Our target was the peptide methionine sulfoxide reductase MsrB from Pseudomonadota, an enzyme that repairs oxidized methionine. The site was a patch of strands and loops mixing aromatic, sulfur-containing and charged side chains.

Here is the target's sequence: MPRKIEKTDAEWREMLDPEQHRVARLKGTEAPYTGAYWNVWDAGQYHCLCCGAELFDASAKFDAGCGWPSFSAPAVAENVEEIEDFSHGMYRIEVVCQHCGAHLGHVFDDGPAPTGQRYCINSASIKLDKK

And here is the nanobody we started from: QLQLQESGPGLVKPSETLSLTCTVSGGSISVEGDLWSWIRQPPGKGLEWIGHIDHDEDTLYNPSLKNRVTISVDTSKNQFSLKLSSVTAADTAVYYCARISIYLHREESRGQGTLVTVSS

Co-folded model of the target and the binder:
């Protein structure tokens, strides 16, 4: 599916710091407990750092007992794309921004009721707009 | 079943180096995707991540501590270690070692923790 926002890697590198670029554009994973949002509980909306699309809402954020921000559902489902990921001898579902292709993280089925989903997201790919 | 156990002195003098070892049993420390991590909890405060080392011996440290932290691995003993230099009373905490899976985005194991007190 074509992206609404397309930039070259060089253009993204100019906009993003090295860690943000490594995670959001090159599909890296931020180290646990190092990101801005794993322990932030303020109300507000989380937007794609790269393009500004609304992705998650703080009302869906929960403490997964790990070092990454976790959400039980996206705020705007059509802004999130889920892609099968067979890397590392595993089956996982990658989560990307539908608008610009930013790597956000992965979704797992070990989350809380009622959705049963755990969207485990890299802080380096999102920005909280506090209420 | 993989288990982690912290060991080291429980009392360290100010300005000296805090040194702890984590012994891993029931599994190999050389497995890709595992982050061998040090975390601490000062009395009455939340958890603070110190840093980690992976199977390639690549390290990452908390920026607020990075100039004082060294994490290393001894694969022959299946152990990893923490050295925190120039300690002050603010470094008094329960220190934990932990195994974090980067692929599953989850803490898989944590040691029982060991209290280290920085005091004259």
């Amino acid at each position: 599916m074509p992206r609404k926002i397309e930039k070259t890697d060089a253009e993204w590198r100019e906009m993003l710091d090295p860690e943000q670029h490594r995670v959001a554009r090159l599909k890296g994973t931020e180290a646990p407990y190092t990101g801005a949002y794993w322990n932030v509980w303020d109300a507000g909306q989380y937007h794609c750092l790269c393009c500004g699309a609304e992705l998650f809402d703080a009302s869906a954020k929960f403490d997964a007992g790990c070092g990454w921000p976790s959400f039980s559902a996206p705020a705007v489902a059509e802004n999130v794309e889920e892609i099968e990921d067979f890397s590392h001898g595993m089956y996982r579902i990658e989560v990307v921004c539908q608008h610009c292709g930013a790597h956000l993280g992965h979704v797992f089925d070990d989350g809380p009721a009622p959705t049963g989903q755990r969207y485990c997201i890299n802080s380096a790919s999102i920005k909280l707009d506090k209420k | 079943q993989l288990q982690l156990q912290e060991s080291g002195p429980g009392l360290v003098k100010p300005s000296e180096t805090l040194s702890l070892t984590c012994t891993v049993s029931g599994g190999s420390i050389s497995v890709e995707g595992d982050l061998w991590s040090w975390i601490r909890q000062p009395p009455g405060k939340g958890l603070e991540w110190i840093g980690h080392i992976d199977h390639d011996e690549d390290t990452l440290y908390n920026p607020s501590l990075k100039n004082r932290v060294t994490i290393s691995v001894d694969t022959s003993k299946n152990q990893f270690s923490l050295k925190l230099s120039s300690v002050t009373a603010a470094d008094t905490a329960v220190y934990y070692c932990a195994r974090i899976s980067i692929y599953l985005h989850r803490e898989e194991s944590r040691g029982q923790g060991t209290l280290v007190t920085v005091s004259s």

Numbering runs sequentially along each chain, not by an antibody scheme. The structures were modelled, so take every binding effect as a prediction rather than a measurement.

At the outset, the binder's CDR1 and framework met the target's P32, Y33 and T34, while CDR3 reached residues including W68, M90 and R118. Each design made replacements in the current lead, the best binder up to that point.

We began with S to N at position 101 and Y to F at position 103, both in CDR3. The serine grazed the target's W68. The tyrosine lay against target H88 and M90, hydrogen-bonded to H88, and made a backbone hydrogen bond to R92. Relative to the start, the pair made a better predicted binder, which became the current lead. Asparagine still grazed W68, phenylalanine lost only the H88 hydrogen bond, and the binder's I39 and I100 gained packing against target Y33. That packing may have helped, though neither replacement could be credited alone.

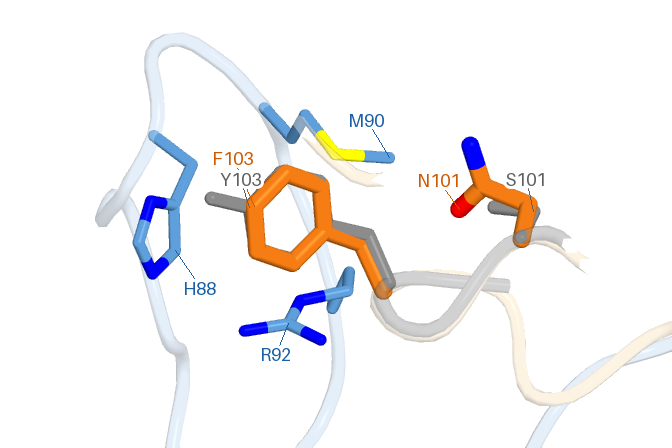
Y to F at position 103 and S to N at position 101, with old side chains gray, new ones orange, and target H88, M90 and R92 blue. Dashes in these pictures mark polar contacts in a single prediction; only those that persist from model to model count as bonds in the text.

Now consider F to T at position 103, where the ring rested on the target's H88 and M90. This sharply worsened predicted binding. No reliable bound arrangement emerged, perhaps because threonine was too short and polar to cover those residues.

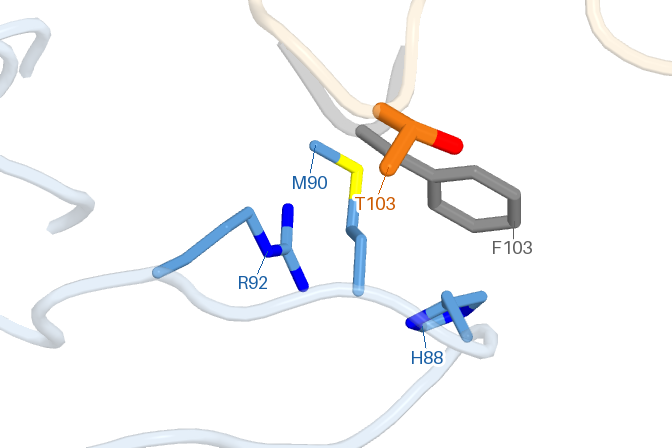
F to T at position 103, with target H88, M90 and R92.

The next design paired H to S at position 52, in CDR2, with E to S at position 107, in CDR3. The histidine brushed target A31 and P32, and the glutamate brushed Y33, G65 and C66. Here the replacements greatly lowered computed binding. S52 had no lasting contact and S107 no longer reached Y33, so light touches may have mattered at either position.

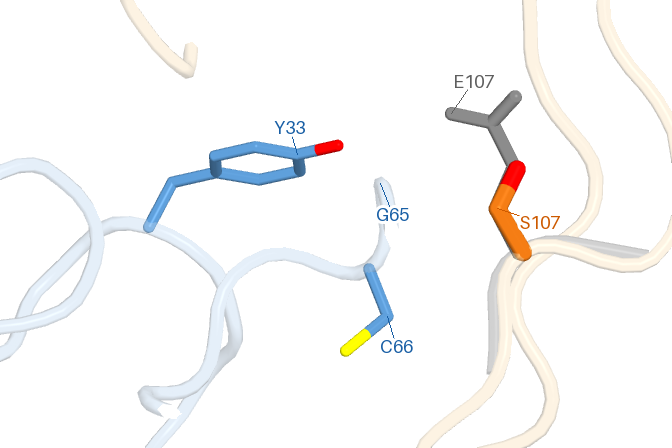
E to S at position 107, with target Y33, G65 and C66.

Then came L to F at position 35, in CDR1, and I to V at position 100, in CDR3. Both original residues sat against target P32, and the isoleucine also met Y33 and W68. This left the modelled hold much looser than the current lead's. Yet those contacts survived, F35 added target A31, and binder E107 gained a hydrogen bond to Y33. The contacts did not explain the loss.

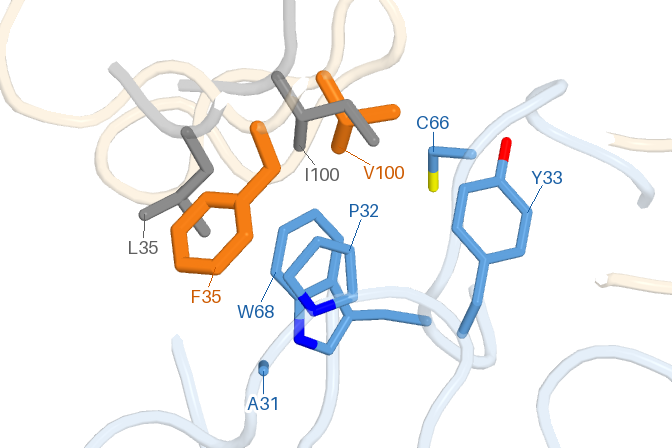
L to F at position 35 and I to V at position 100, with target A31, P32, Y33 and W68.

What about I to T at position 100, amid the same target P32, Y33 and W68? What we got was a decline in predicted binding. Threonine kept P32 and W68 but lost Y33, suggesting that this cluster of rings preferred a larger, nonpolar partner.

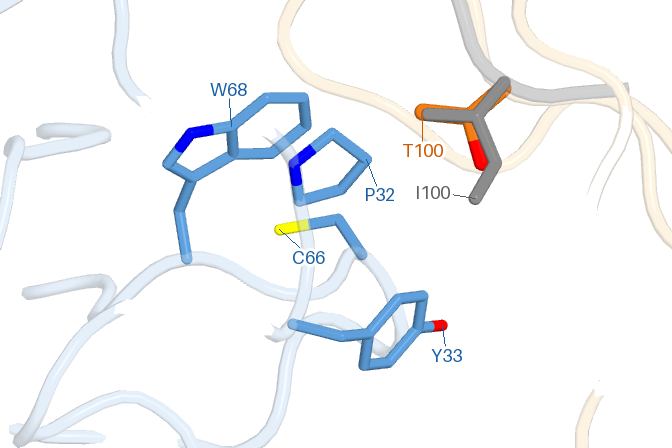
I to T at position 100, with target P32, Y33 and W68.

Further along CDR3 came R to W at position 106. The arginine formed a salt bridge with target D110 while sitting near the positive R118. Against the current lead, this made a far poorer predicted binder. It could not be placed on the target with confidence, plausibly because a bulky, neutral ring had replaced the charge that paired with D110.

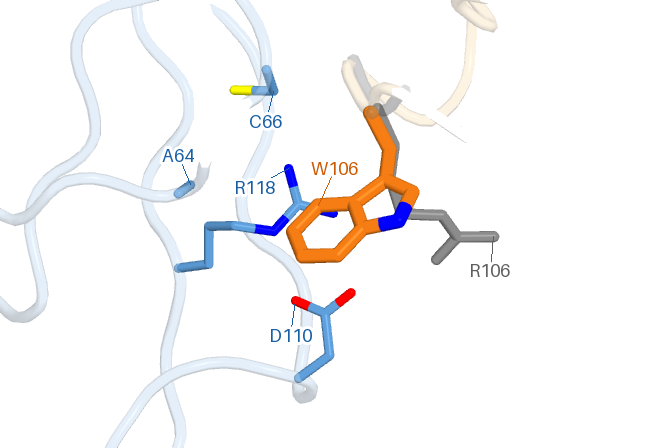
R to W at position 106, with target D110 and R118.

Consider next I to L at position 102 with H to P at position 105, both in CDR3. The isoleucine touched target T29, while the histidine nestled against W68, F108 and C120 and made a backbone hydrogen bond to R118. The pair severely worsened expected binding, and no dependable complex emerged. Proline restricts the backbone and lacks an amide hydrogen, so it may have disrupted the loop, but the leucine could have contributed too.

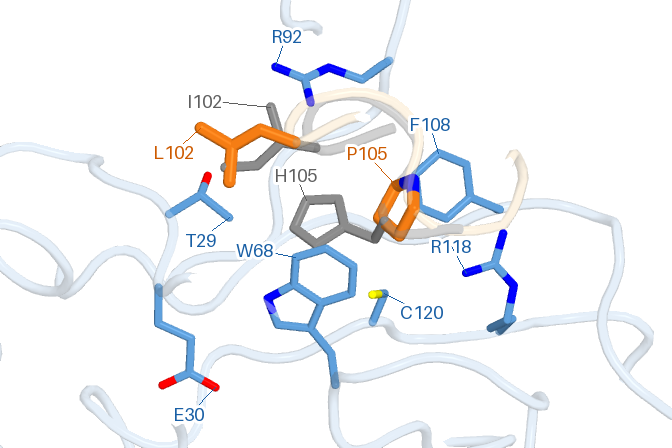
I to L at position 102 and H to P at position 105, with target T29, W68, F108, R118 and C120.

Another design made E to D at position 107, where the glutamate skimmed target Y33, G65 and C66. Here the replacement lowered predicted binding. Aspartate kept the charge and the touches on G65 and C66 but fell short of Y33, hinting that reach mattered.

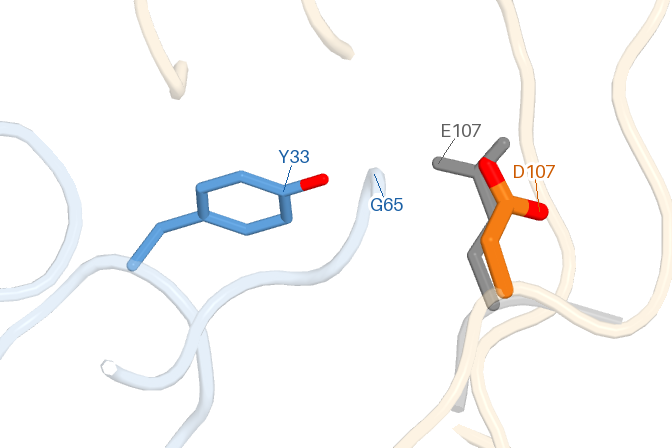
E to D at position 107, with target Y33 and G65.

Next was H to M at position 105, whose ring lay against target W68, F108 and C120. This left the modelled hold much tighter, and the design became the current lead. Methionine kept W68, C120 and the backbone bond to R118, while giving up F108. Its flexible, nonpolar chain probably fitted these hydrophobic neighbours better than a rigid, polar ring.

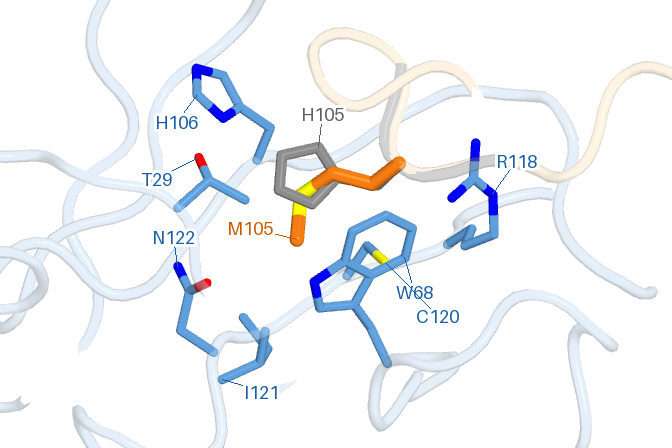
H to M at position 105, with target T29, W68, R118 and C120.

Take R to K at position 106, where arginine paired with target D110, close to R118. What we got was essentially no shift in computed binding, and the current lead stayed. Lysine kept the salt bridge without the close approach to R118, so either positive side chain seemed to serve.

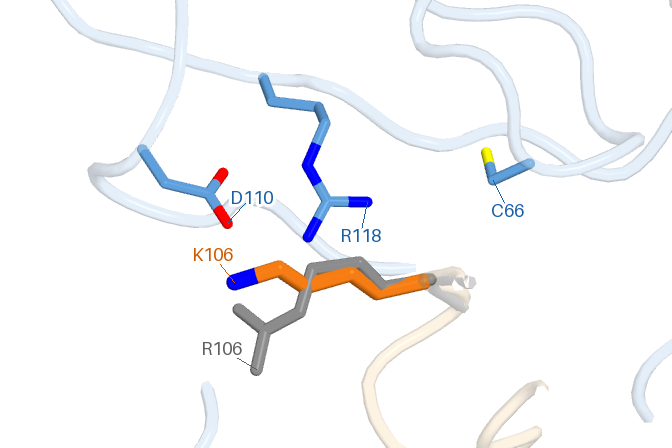
R to K at position 106, with target D110 and R118.

Then came E to M at position 107, where glutamate lightly touched target Y33, G65 and C66. Relative to the current lead, this made a better predicted binder, and it was carried forward. Methionine grazed the same residues, so the contacts alone gave no reason. Perhaps it preserved the reach while avoiding the cost of drawing a charge partly out of water.

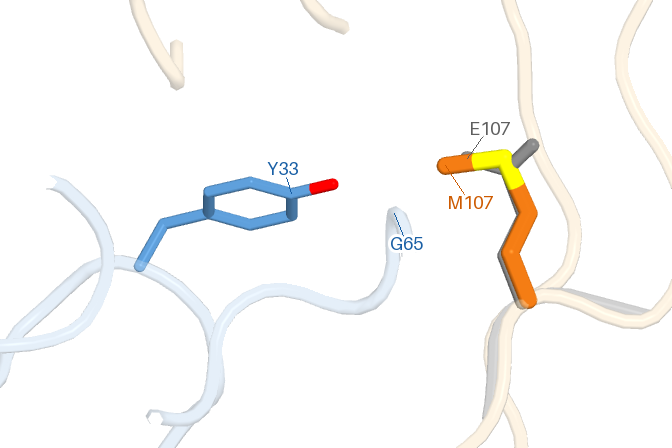
E to M at position 107, with target Y33 and G65.

Consider L to V at position 60, in CDR2, together with M to L at position 105. The leucine brushed target A31 and T34, and the methionine by now rested on T29 as well as W68 and C120. The combination worsened predicted binding. V60 made no consistent contact, while L105 traded T29 for F108 and kept the rest. Either the shortening at 60 or the branching at 105 could have been responsible.

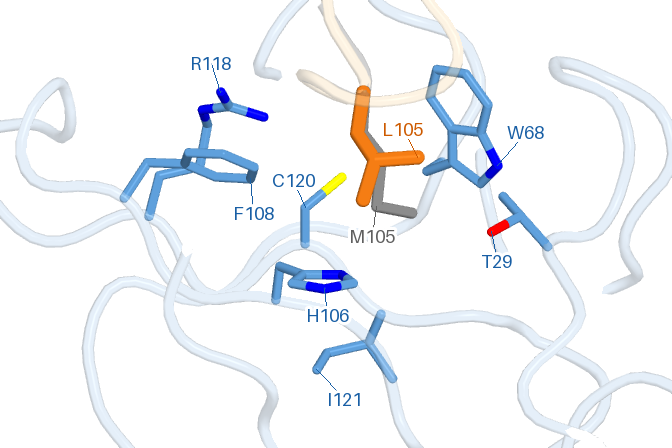
M to L at position 105, with target T29, W68, F108 and C120.

The following design combined L to G at position 35 with I to D at position 100, which between them covered target P32, Y33 and W68. Here the replacements steeply lowered modelled binding. Neither new residue held a stable contact, although binder W49 picked up target A31 and P32, and binder L104 picked up F108. Those gains apparently could not offset stripping away nonpolar surface and setting a charge beside the rings.

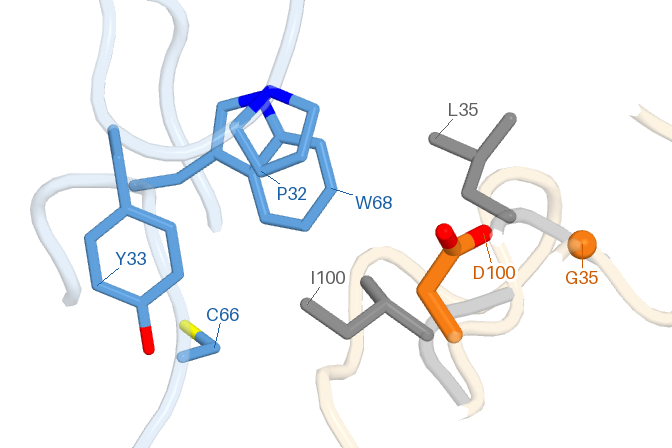
L to G at position 35 and I to D at position 100, with target P32, Y33 and W68.

Next came M to F at position 107, where methionine skimmed target Y33, G65 and C66. This left the predicted grip far looser than the current lead's. Phenylalanine pressed against Y33 but lost G65 and C66, so a stiff ring may have fitted this spot less well than a flexible chain.

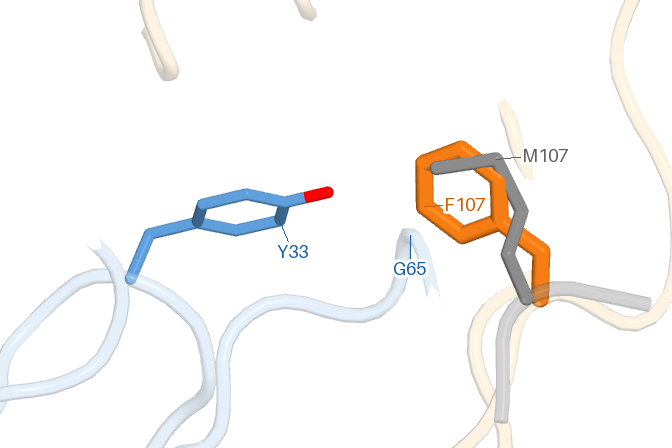
M to F at position 107, with target Y33 and G65.

With F to Y at position 103, the starting residue returned where phenylalanine lay on target H88 and M90. What we got was no real change in expected binding, and phenylalanine stayed. Tyrosine regained the H88 hydrogen bond, which perhaps only repaid the cost of taking its hydroxyl from water. This hinted that binder N101 mattered in the first design, though the surrounding sequence had since changed.

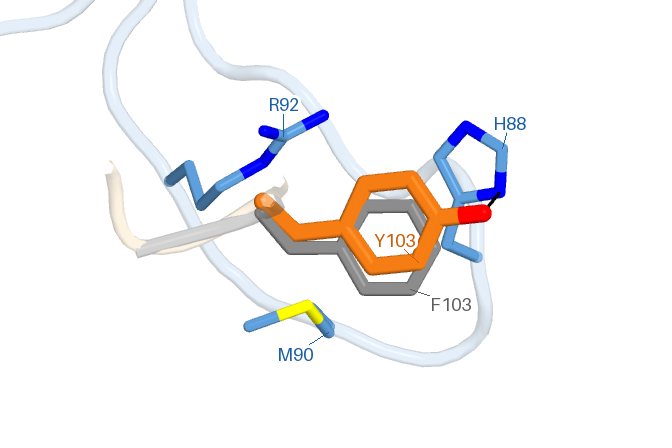
F to Y at position 103, with target H88, M90 and R92.

Then there was I to Y at position 102, where isoleucine leaned on target T29. Compared with the current lead, this made a roughly equivalent predicted binder and was not kept. Tyrosine maintained the packing and added a hydrogen bond to the T29 backbone, suggesting room for a ring but little reward for the bond.

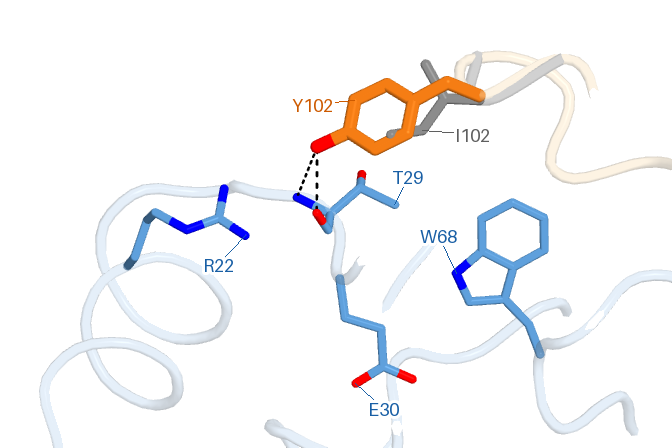
I to Y at position 102, with target R22, T29, E30 and W68.

Consider also F to M at position 103, again replacing the ring against target H88 and M90. This worsened computed binding. Methionine retained both contacts and the backbone bond to R92, so the likely difference was the broad, flat face that an aromatic side chain offered.

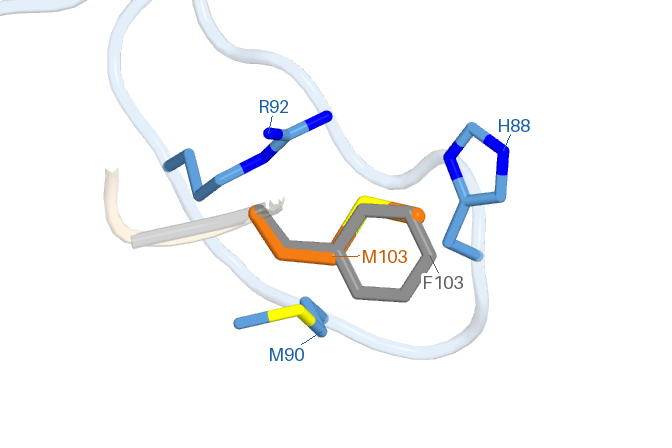
F to M at position 103, with target H88, M90 and R92.

The best design overall therefore carried S to N at position 101, Y to F at position 103, H to M at position 105 and E to M at position 107. It was predicted to bind far better than the start, with a confidently modelled interface.

Here is its sequence: QLQLQESGPGLVKPSETLSLTCTVSGGSISVEGDLWSWIRQPPGKGLEWIGHIDHDEDTLYNPSLKNRVTISVDTSKNQFSLKLSSVTAADTAVYYCARINIFLMRMESRGQGTLVTVSS

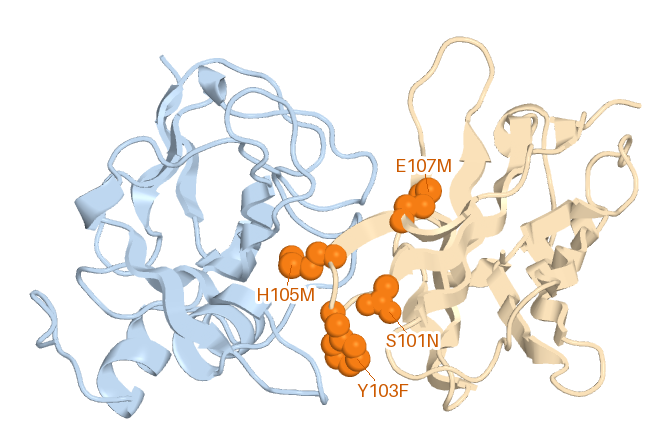
The whole final complex, with the target pale blue, the binder pale orange, and side chains that differ from the start as orange spheres.

So what did this target want? The predictions favored nonpolar cover over its P32, Y33 and W68, supplied by the binder's L35 and I100 alongside framework I39 and W49. They favored a CDR3 held by backbone hydrogen bonds from positions 103 through 105 to target R92 and R118. Along that loop, they preferred an aromatic ring at 103, methionine at 105, a positive charge at 106 facing target D110, and a long, flexible, uncharged chain at 107, while 102 accepted isoleucine or tyrosine. The things to avoid, by these predictions, were polar residues at 100, losing the ring at 103, tryptophan at 106, a short chain or a bulky ring at 107 and, less certainly, proline at 105.